Scientist: What is the target, and where is its site?

Colleague: It is a cupin type-2 domain-containing protein, possibly just one domain of it. The site spans several strands and loops, a short helix and the C-terminal tail. All structures and binding outcomes here are computed predictions, not measurements.

Scientist: The target sequence is MKGTPVSMAYIAQPEQQQQLEWLDGGTLAMLLDGRATDGQLMVGRFDVGKGEAPPYHKHLHEDEIFLLIKGTALVWCDDQEYELAEGGVVFLPKQIPHGYRITSERADLLMINTPAGIEGMFRETGRDKATPRPPGFQVTPNPDIADTYGNIVLGPPR

Our first baseline, a nanobody numbered sequentially, is QVQLVETGGGSVQAGDSLTLSCAASERLDSLIILGWYRQVPGKEREPVAALIVKSGITNYADSVEGRFTISRDNAKNTMYLRMSSLKPEDTAVYYCAAFRTKGNSWSQDYWGQGTQVTVSS

Predicted structure:
Amino acid sequence: MKGTPVSMAYIAQPEQQQQLEWLDGGTLAMLLDGRATDGQLMVGRFDVGKGEAPPYHKHLHEDEIFLLIKGTALVWCDDQEYELAEGGVVFLPKQIPHGYRITSERADLLMINTPAGIEGMFRETGRDKATPRPPGFQVTPNPDIADTYGNIVLGPPR
Amino acid sequence: QVQLVETGGGSVQAGDSLTLSCAASERLDSLIILGWYRQVPGKEREPVAALIVKSGITNYADSVEGRFTISRDNAKNTMYLRMSSLKPEDTAVYYCAAFRTKGNSWSQDYWGQGTQVTVSS
């Protein structure tokens, strides 16, 4: 479904960007979503720790790019293993099984998905940090939510 | 720590069926994802099948879709992989795997030691 093209630039300074509490103490900053880009792409930025790894999965709808601004990771795509160094980028085509695992103590990871849409999964799973955290609350993985967004779980993390 | 132990591997002929079992040291309903991977020597592990514990949704690699079935028996704390219409290409070491719930980090994934399946033409 195409919308009307945006005729103006979209600008969000850091204090305007939605921040989500993510799994295991991580944070996801929503830099651009489909509303800003007329559905063309979303951009998120993860601040995560060693061992962060999603379930092994494929995207039915989105091509995905990861850029490591800081840190190192292992990436698996279509049964191949790659080391991704700081400053490295990987392109993960839709329909191709993939996963990653952060190997540095911390990582700063830029995630780009095209088209947009997957940000809904992150918003349903994470907690908006602008609201007070309920006592004892923790973000919990929810592969059923991921499935409804076409993020098809193929196994536990690698 | 969840321990996983596979059994049921062996040698069979093309076209045969084989069922793998994976006993868990904790209740399966305390886990988030159950799965099977396989590894051919010299290659990386590849996914075979996954089961989302809460919903019961199952997903399969394209190469096994329609031939393999992942299932579980909560009373026995055991997951299964029923493999039918086996092909020589299915020859691999099969690993069961699980991912824990209850606010644990992604680093709480668990693996079995593997069981060999060999399919002769």
């Amino acid at each position: 479904m195409k919308g009307t093209p945006v005729s103006m630039a979209y600008i969000a300074q850091p204090e305007q960007q939605q921040q989500l509490e993510w799994l295991d103490g991580g944070t996801l900053a929503m830099l651009l979503d489909g509303r800003a880009t007329d559905g063309q792409l979303m951009v998120g930025r993860f601040d995560v720790g060693k061992g962060e790894a999603p379930p092994y999965h494929k995207h039915l709808h989105e091509d995905e790019i990861f850029l490591l601004i800081k840190g190192t990771a292992l990436v698996w795509c279509d049964d191949q293993e790659y080391e991704l160094a700081e400053g490295g980028v990987v392109f993960l085509p839709k329909q191709i099984p993939h996963g990653y695992r952060i190997t540095s103590e911390r990582a700063d990871l830029l995630m780009i998905n095209t088209p947009a849409g997957i940000e809904g999964m992150f918003r349903e799973t994470g907690r908006d940090k602008a609201t007070p955290r309920p006592p004892g609350f923790q973000v919990t993985p929810n592969p059923d939510i991921a499935d409804t967004y076409g993020n098809i779980v193929l196994g536990p993390p690698r | 720590q969840v321990q996983l132990v596979e059994t049921g591997g062996g040698s069979v002929q093309a076209g045969d069926s084989l069922t793998l079992s994976c006993a868990a040291s904790e209740r399966l309903d305390s886990l988030i994802i159950l799965g099977w991977y396989r590894q051919v020597p010299g290659k990386e592990r590849e996914p075979v099948a996954a089961l989302i514990v809460k919903s019961g949704i199952t997903n399969y690699a394209d190469s096994v879709e329609g031939r393999f079935t992942i299932s579980r028996d909560n009373a026995k704390n055991t997951m299964y992989l029923r493999m039918s219409s086996l092909k020589p290409e299915d020859t691999a070491v099969y690993y069961c795997a699980a991912f824990r719930t209850k606010g644990n980090s992604w680093s709480q994934d668990y693996w079995g030691q593997g069981t060999q399946v060999t399919v002769s033409s």

Take threonine 101 to arginine, in the binder's CDR3. The threonine grazes target Thr140. I claim better binding. Do you agree?

Colleague: I agree, it is predicted to bind better. The arginine rests against Thr140, probably thanks to its longer reach. This design becomes the baseline.

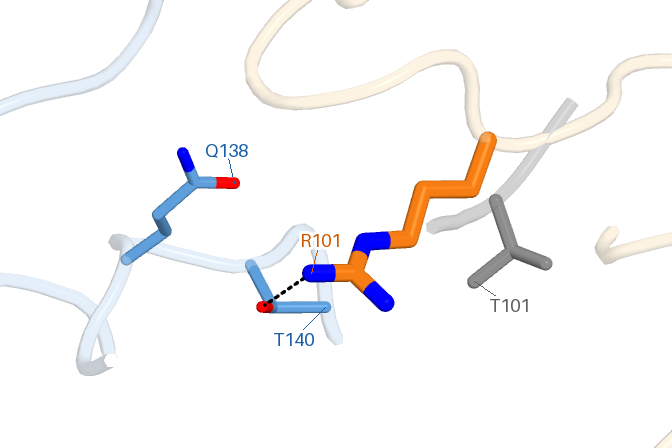
Threonine 101 to arginine near Gln138 and Thr140, with the old side chain gray, the new orange and target residues blue. These views use one predicted model apiece and draw its polar contacts as dashes; a bond that most other predictions lack is treated as absent in the text.

Scientist: Consider isoleucine 33 to methionine in CDR1, with alanine 97 to leucine in CDR3. The isoleucine contacts target Pro55, Pro143, Val153, Gly155 and Pro156; the alanine also meets Pro156. Is the pair beneficial?

Colleague: No, it is predicted to be very detrimental, and no reliable complex emerges. Either edit might disrupt the fit around Pro156.

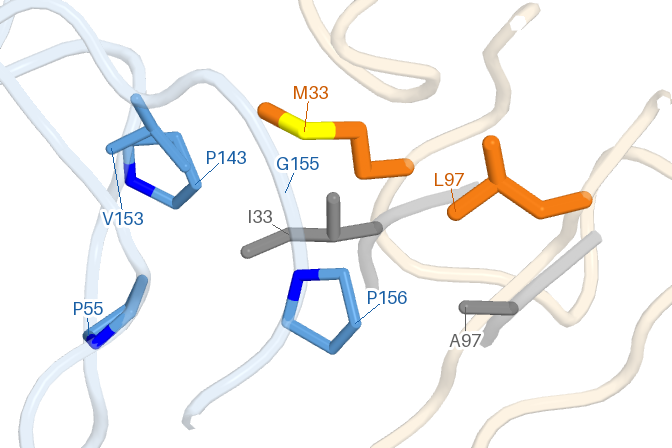
Isoleucine 33 to methionine and alanine 97 to leucine, with target Pro55, Pro143 and Pro156.

Scientist: In CDR2, the binder's Ala50 lies against target Val153 and Leu154. What does alanine 50 to proline do?

Colleague: It weakens predicted binding sharply, leaving the placement uncertain. Proline lacks a backbone NH and may distort the binder's strand.

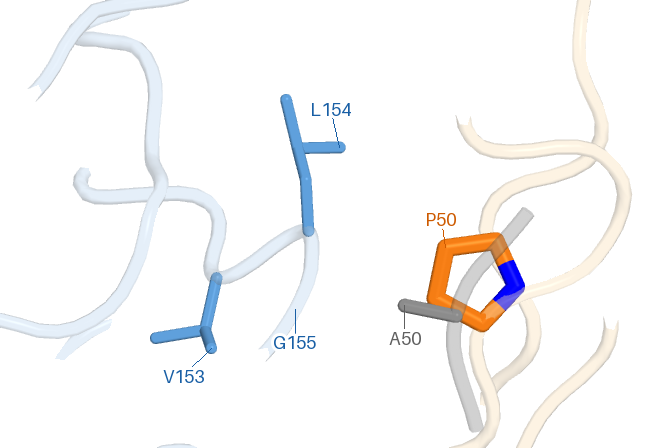
Alanine 50 to proline, with target Val153, Leu154 and Gly155.

Scientist: Where does alanine 97 to valine land? The alanine sits against target Pro156.

Colleague: Far below the baseline in predicted binding. Valine still touches Pro156, but salt bridges to target Arg158 and Arg101 disappear. Its extra bulk may nudge the partners out of alignment.

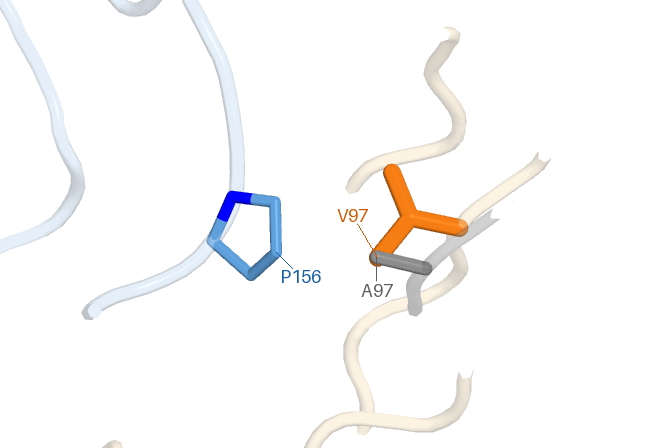
Alanine 97 to valine, with target Pro156.

Scientist: Estimate the effect of aspartate 109 to serine, in CDR3. The aspartate forms a salt bridge with the target's Arg101 and touches its Pro157.

Colleague: It likely improves binding, by the prediction. Serine hydrogen-bonds to the Pro157 backbone, while binder Ser107 gains a backbone hydrogen bond to target Arg101. These may outweigh the lost salt bridge. The edit joins the baseline.

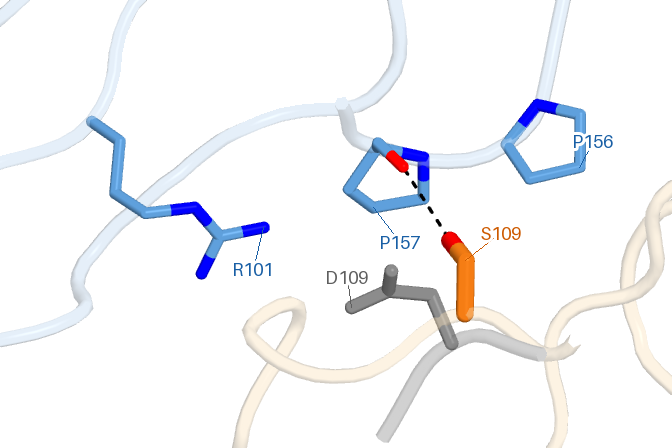
Aspartate 109 to serine, with target Arg101, Pro156 and Pro157.

Scientist: The binder's Leu28, in CDR1, has no consistent target contact. Suppose I say leucine 28 to isoleucine binds better?

Colleague: I disagree; predicted binding is about equal. Isoleucine makes no lasting contact either, which probably explains it. The baseline stays.

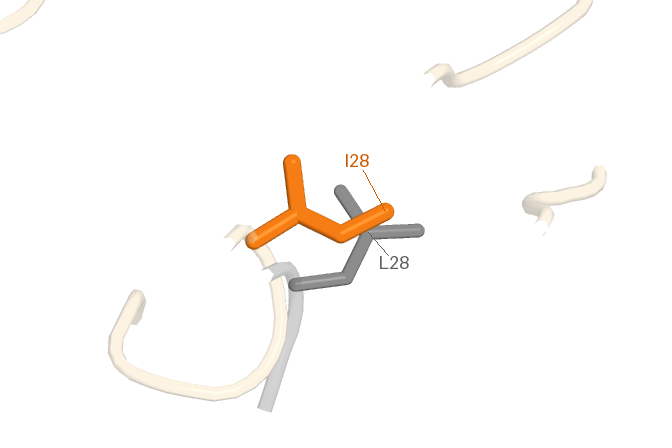
Leucine 28 to isoleucine, with no target residue close enough to draw.

Scientist: Take isoleucine 57 to arginine in CDR2, with phenylalanine 99 to leucine in CDR3. The isoleucine skims target Asp144 and Asp147; the phenylalanine contacts Pro141, Pro156 and Pro157. Does the pair help?

Colleague: Yes, it is predicted to help. Arginine forms a salt bridge with Asp147, while leucine keeps Pro141 and Pro157 but gives up Pro156. A positive charge plausibly suits the acidic helix, though neither edit can be credited alone. Both carry forward.

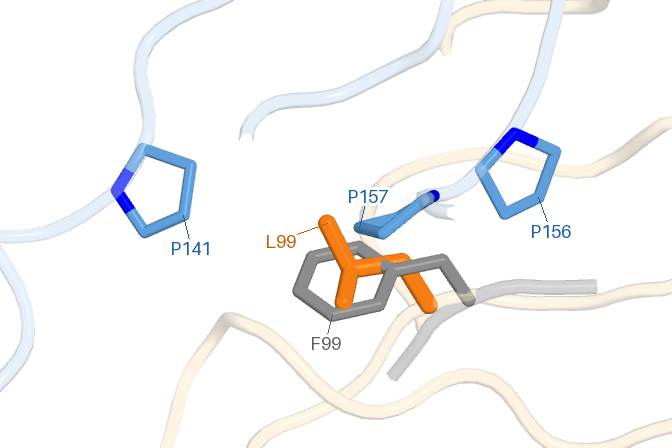
Phenylalanine 99 to leucine, with target Pro141, Pro156 and Pro157.

Scientist: What about glycine 35 to methionine in CDR1, with serine 107 to lysine in CDR3? The glycine just reaches target Pro156. The serine hydrogen-bonds to target Asp24, Ala53 and Arg101, and touches Glu52.

Colleague: Predicted binding weakens greatly, with no dependable arrangement. Methionine may crowd Pro156, or lysine may upset the hydrogen bonds.

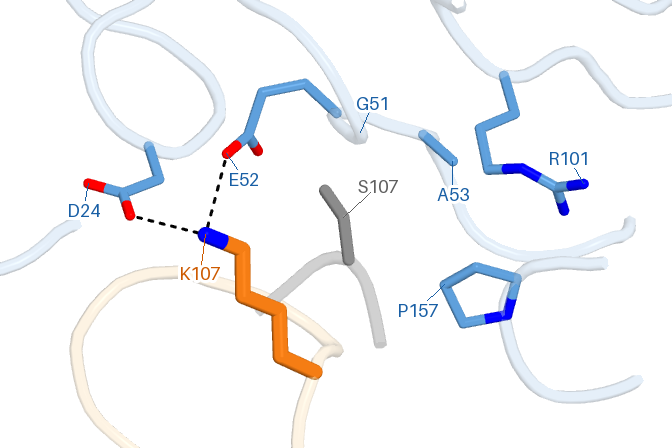
Serine 107 to lysine, with target Asp24, Glu52, Ala53 and Arg101.

Scientist: Where does serine 107 to arginine land, replacing that same hydrogen-bonding serine?

Colleague: On par in predicted binding, so we keep serine. Arginine loses target Ala53 but adds a salt bridge to Asp24 and a hydrogen bond to the Lys50 backbone, apparently an even trade. That tolerance casts suspicion on methionine 35 in the previous design, without proving it responsible.

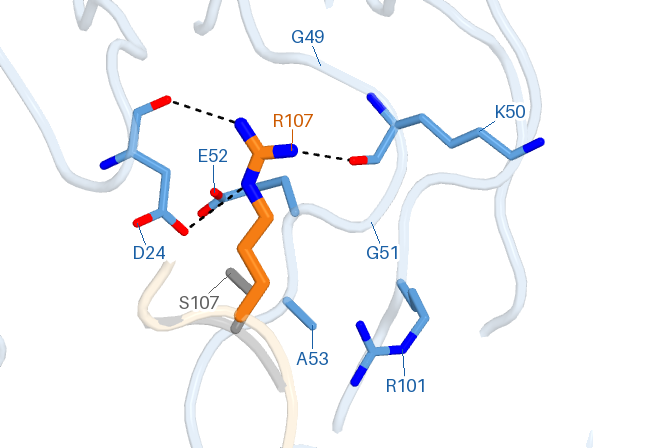
Serine 107 to arginine, with target Asp24, Lys50, Glu52 and Arg101.

Scientist: What is your estimate for isoleucine 32 to phenylalanine, in CDR1? The isoleucine touches target Pro143.

Colleague: It likely maintains predicted binding, and is not kept. The ring adds target Pro141, but binder Ile33 loses target Val153, perhaps offsetting the gain.

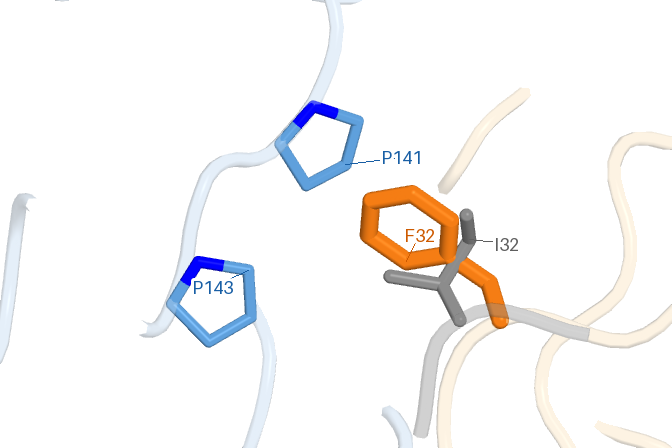
Isoleucine 32 to phenylalanine, with target Pro141 and Pro143.

Scientist: My claim is that alanine 97 to methionine, facing target Pro156, improves on the baseline. Do you agree?

Colleague: I disagree; predicted binding is far worse, and no convincing complex forms. Together with valine, this suggests room for little beyond a methyl group.

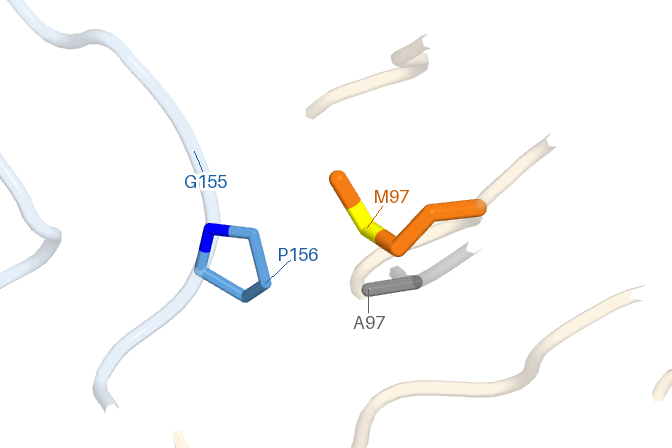
Alanine 97 to methionine, with target Gly155 and Pro156.

Scientist: Is tryptophan 106 to serine beneficial? This CDR3 tryptophan contacts target Leu23, Thr140 and Pro141, and its backbone hydrogen-bonds to Asp24.

Colleague: No, it is predicted to be inconsequential, so tryptophan stays. Serine retains Leu23, Pro141 and the Asp24 bond, and hydrogen-bonds to the target's Val139 backbone. The large ring seems dispensable.

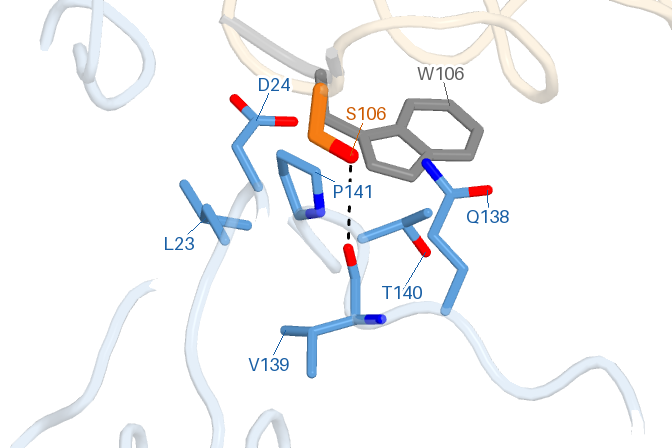
Tryptophan 106 to serine, with target Leu23, Asp24, Val139 and Pro141.

Scientist: In CDR2, what do isoleucine 52 to glutamine and serine 55 to threonine do together? The isoleucine lies against target Pro143 and Val153; the serine hydrogen-bonds to Asp144.

Colleague: They weaken predicted binding severely. Glutamine keeps only Pro143, and threonine loses the Asp144 bond. Either polarity on a nonpolar patch or the missing bond could be responsible.

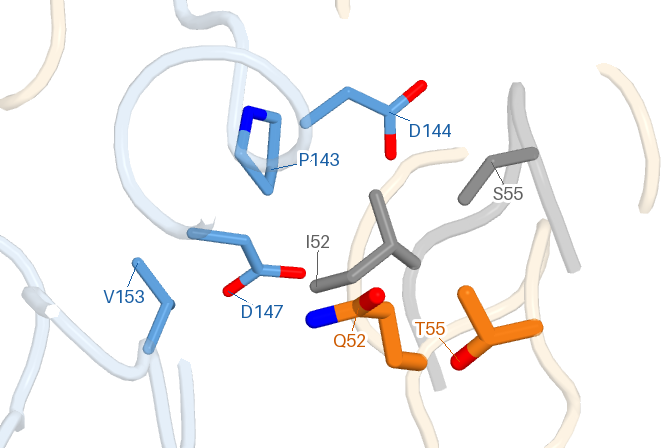
Isoleucine 52 to glutamine and serine 55 to threonine, with target Pro143, Asp144 and Val153.

Scientist: Where does alanine 50 to valine, with serine 107 to methionine, land? The alanine touches target Leu154; the serine bonds to Asp24, Ala53 and Arg101.

Colleague: Far below the baseline, as modelled. The binder shifts: valine keeps Leu154, while methionine trades those hydrogen bonds for contact with target Pro55 and Pro141. Crowding at 50 or lost polarity at 107 could explain it.

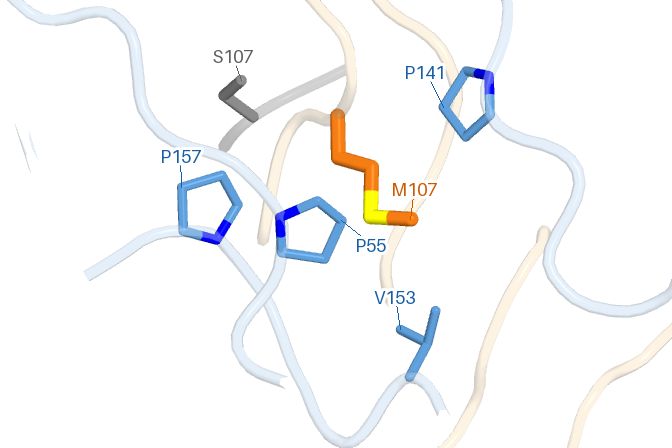
Serine 107 to methionine, with the old binder laid onto the new pose beside target Pro55 and Pro141.

Scientist: Estimate the effect of lysine 54 to histidine, in CDR2. The lysine only brushes target Asp144.

Colleague: Predicted binding likely holds steady. Histidine is equally peripheral, so probably little is at stake. Lysine stays.

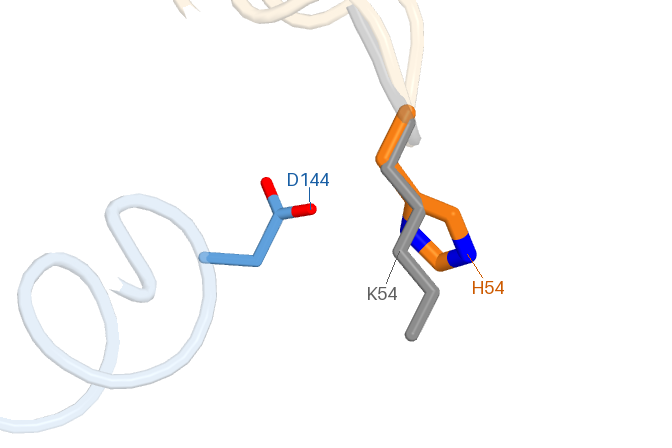
Lysine 54 to histidine, with target Asp144.

Scientist: The binder's Arg101 now hydrogen-bonds to target Gln138. I claim arginine 101 to glutamine binds better. Do you agree?

Colleague: I disagree; the prediction is about equal. Glutamine holds no stable contact, so that bond seems to matter little in this baseline. Arginine stays.

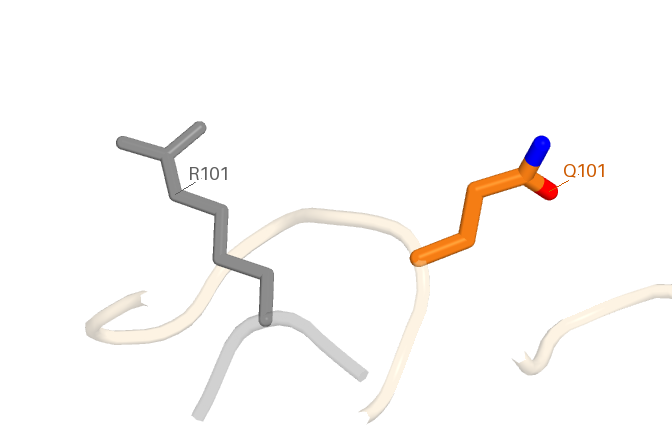
Arginine 101 to glutamine, with the old binder laid onto the new pose and no target residue close enough to draw.

Scientist: Which design is best overall?

Colleague: The one combining threonine 101 to arginine, aspartate 109 to serine, isoleucine 57 to arginine and phenylalanine 99 to leucine. It is predicted to bind far better than the start, with a confidently modelled interface.

Its sequence is QVQLVETGGGSVQAGDSLTLSCAASERLDSLIILGWYRQVPGKEREPVAALIVKSGRTNYADSVEGRFTISRDNAKNTMYLRMSSLKPEDTAVYYCAALRRKGNSWSQSYWGQGTQVTVSS

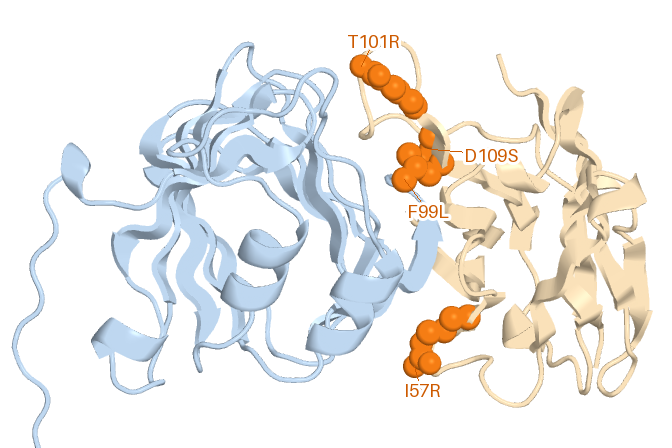
The final complex, target pale blue and binder pale orange, with side chains that differ from the start as orange spheres.

Scientist: So what does this target want from a binder?

Colleague: The predictions favor a close nonpolar fit around its prolines, Val153 and Leu154, supplied by binder Ile33, Ala50, Ile52, Ala97 and Leu99. Around that, they favor polar partners: binder Ser55 and Arg57 for the acidic helix, serine or arginine at 107 for target Asp24, and Ser109 for the Pro157 backbone. The binder's framework contributes too, with Tyr37 bonding to target Pro156, and Glu44 and Asp62 pairing with target Arg158 and Lys58.

Binder positions 28, 32, 54 and 106 tolerate the substitutions tried, as does 101 with glutamine. The predictions argue against enlarging Ala97 or putting proline at 50. On the weaker evidence of paired edits, they also discourage bulk at 35 or 50, methionine at 33 or 107, and disturbing Ile52 and Ser55 together.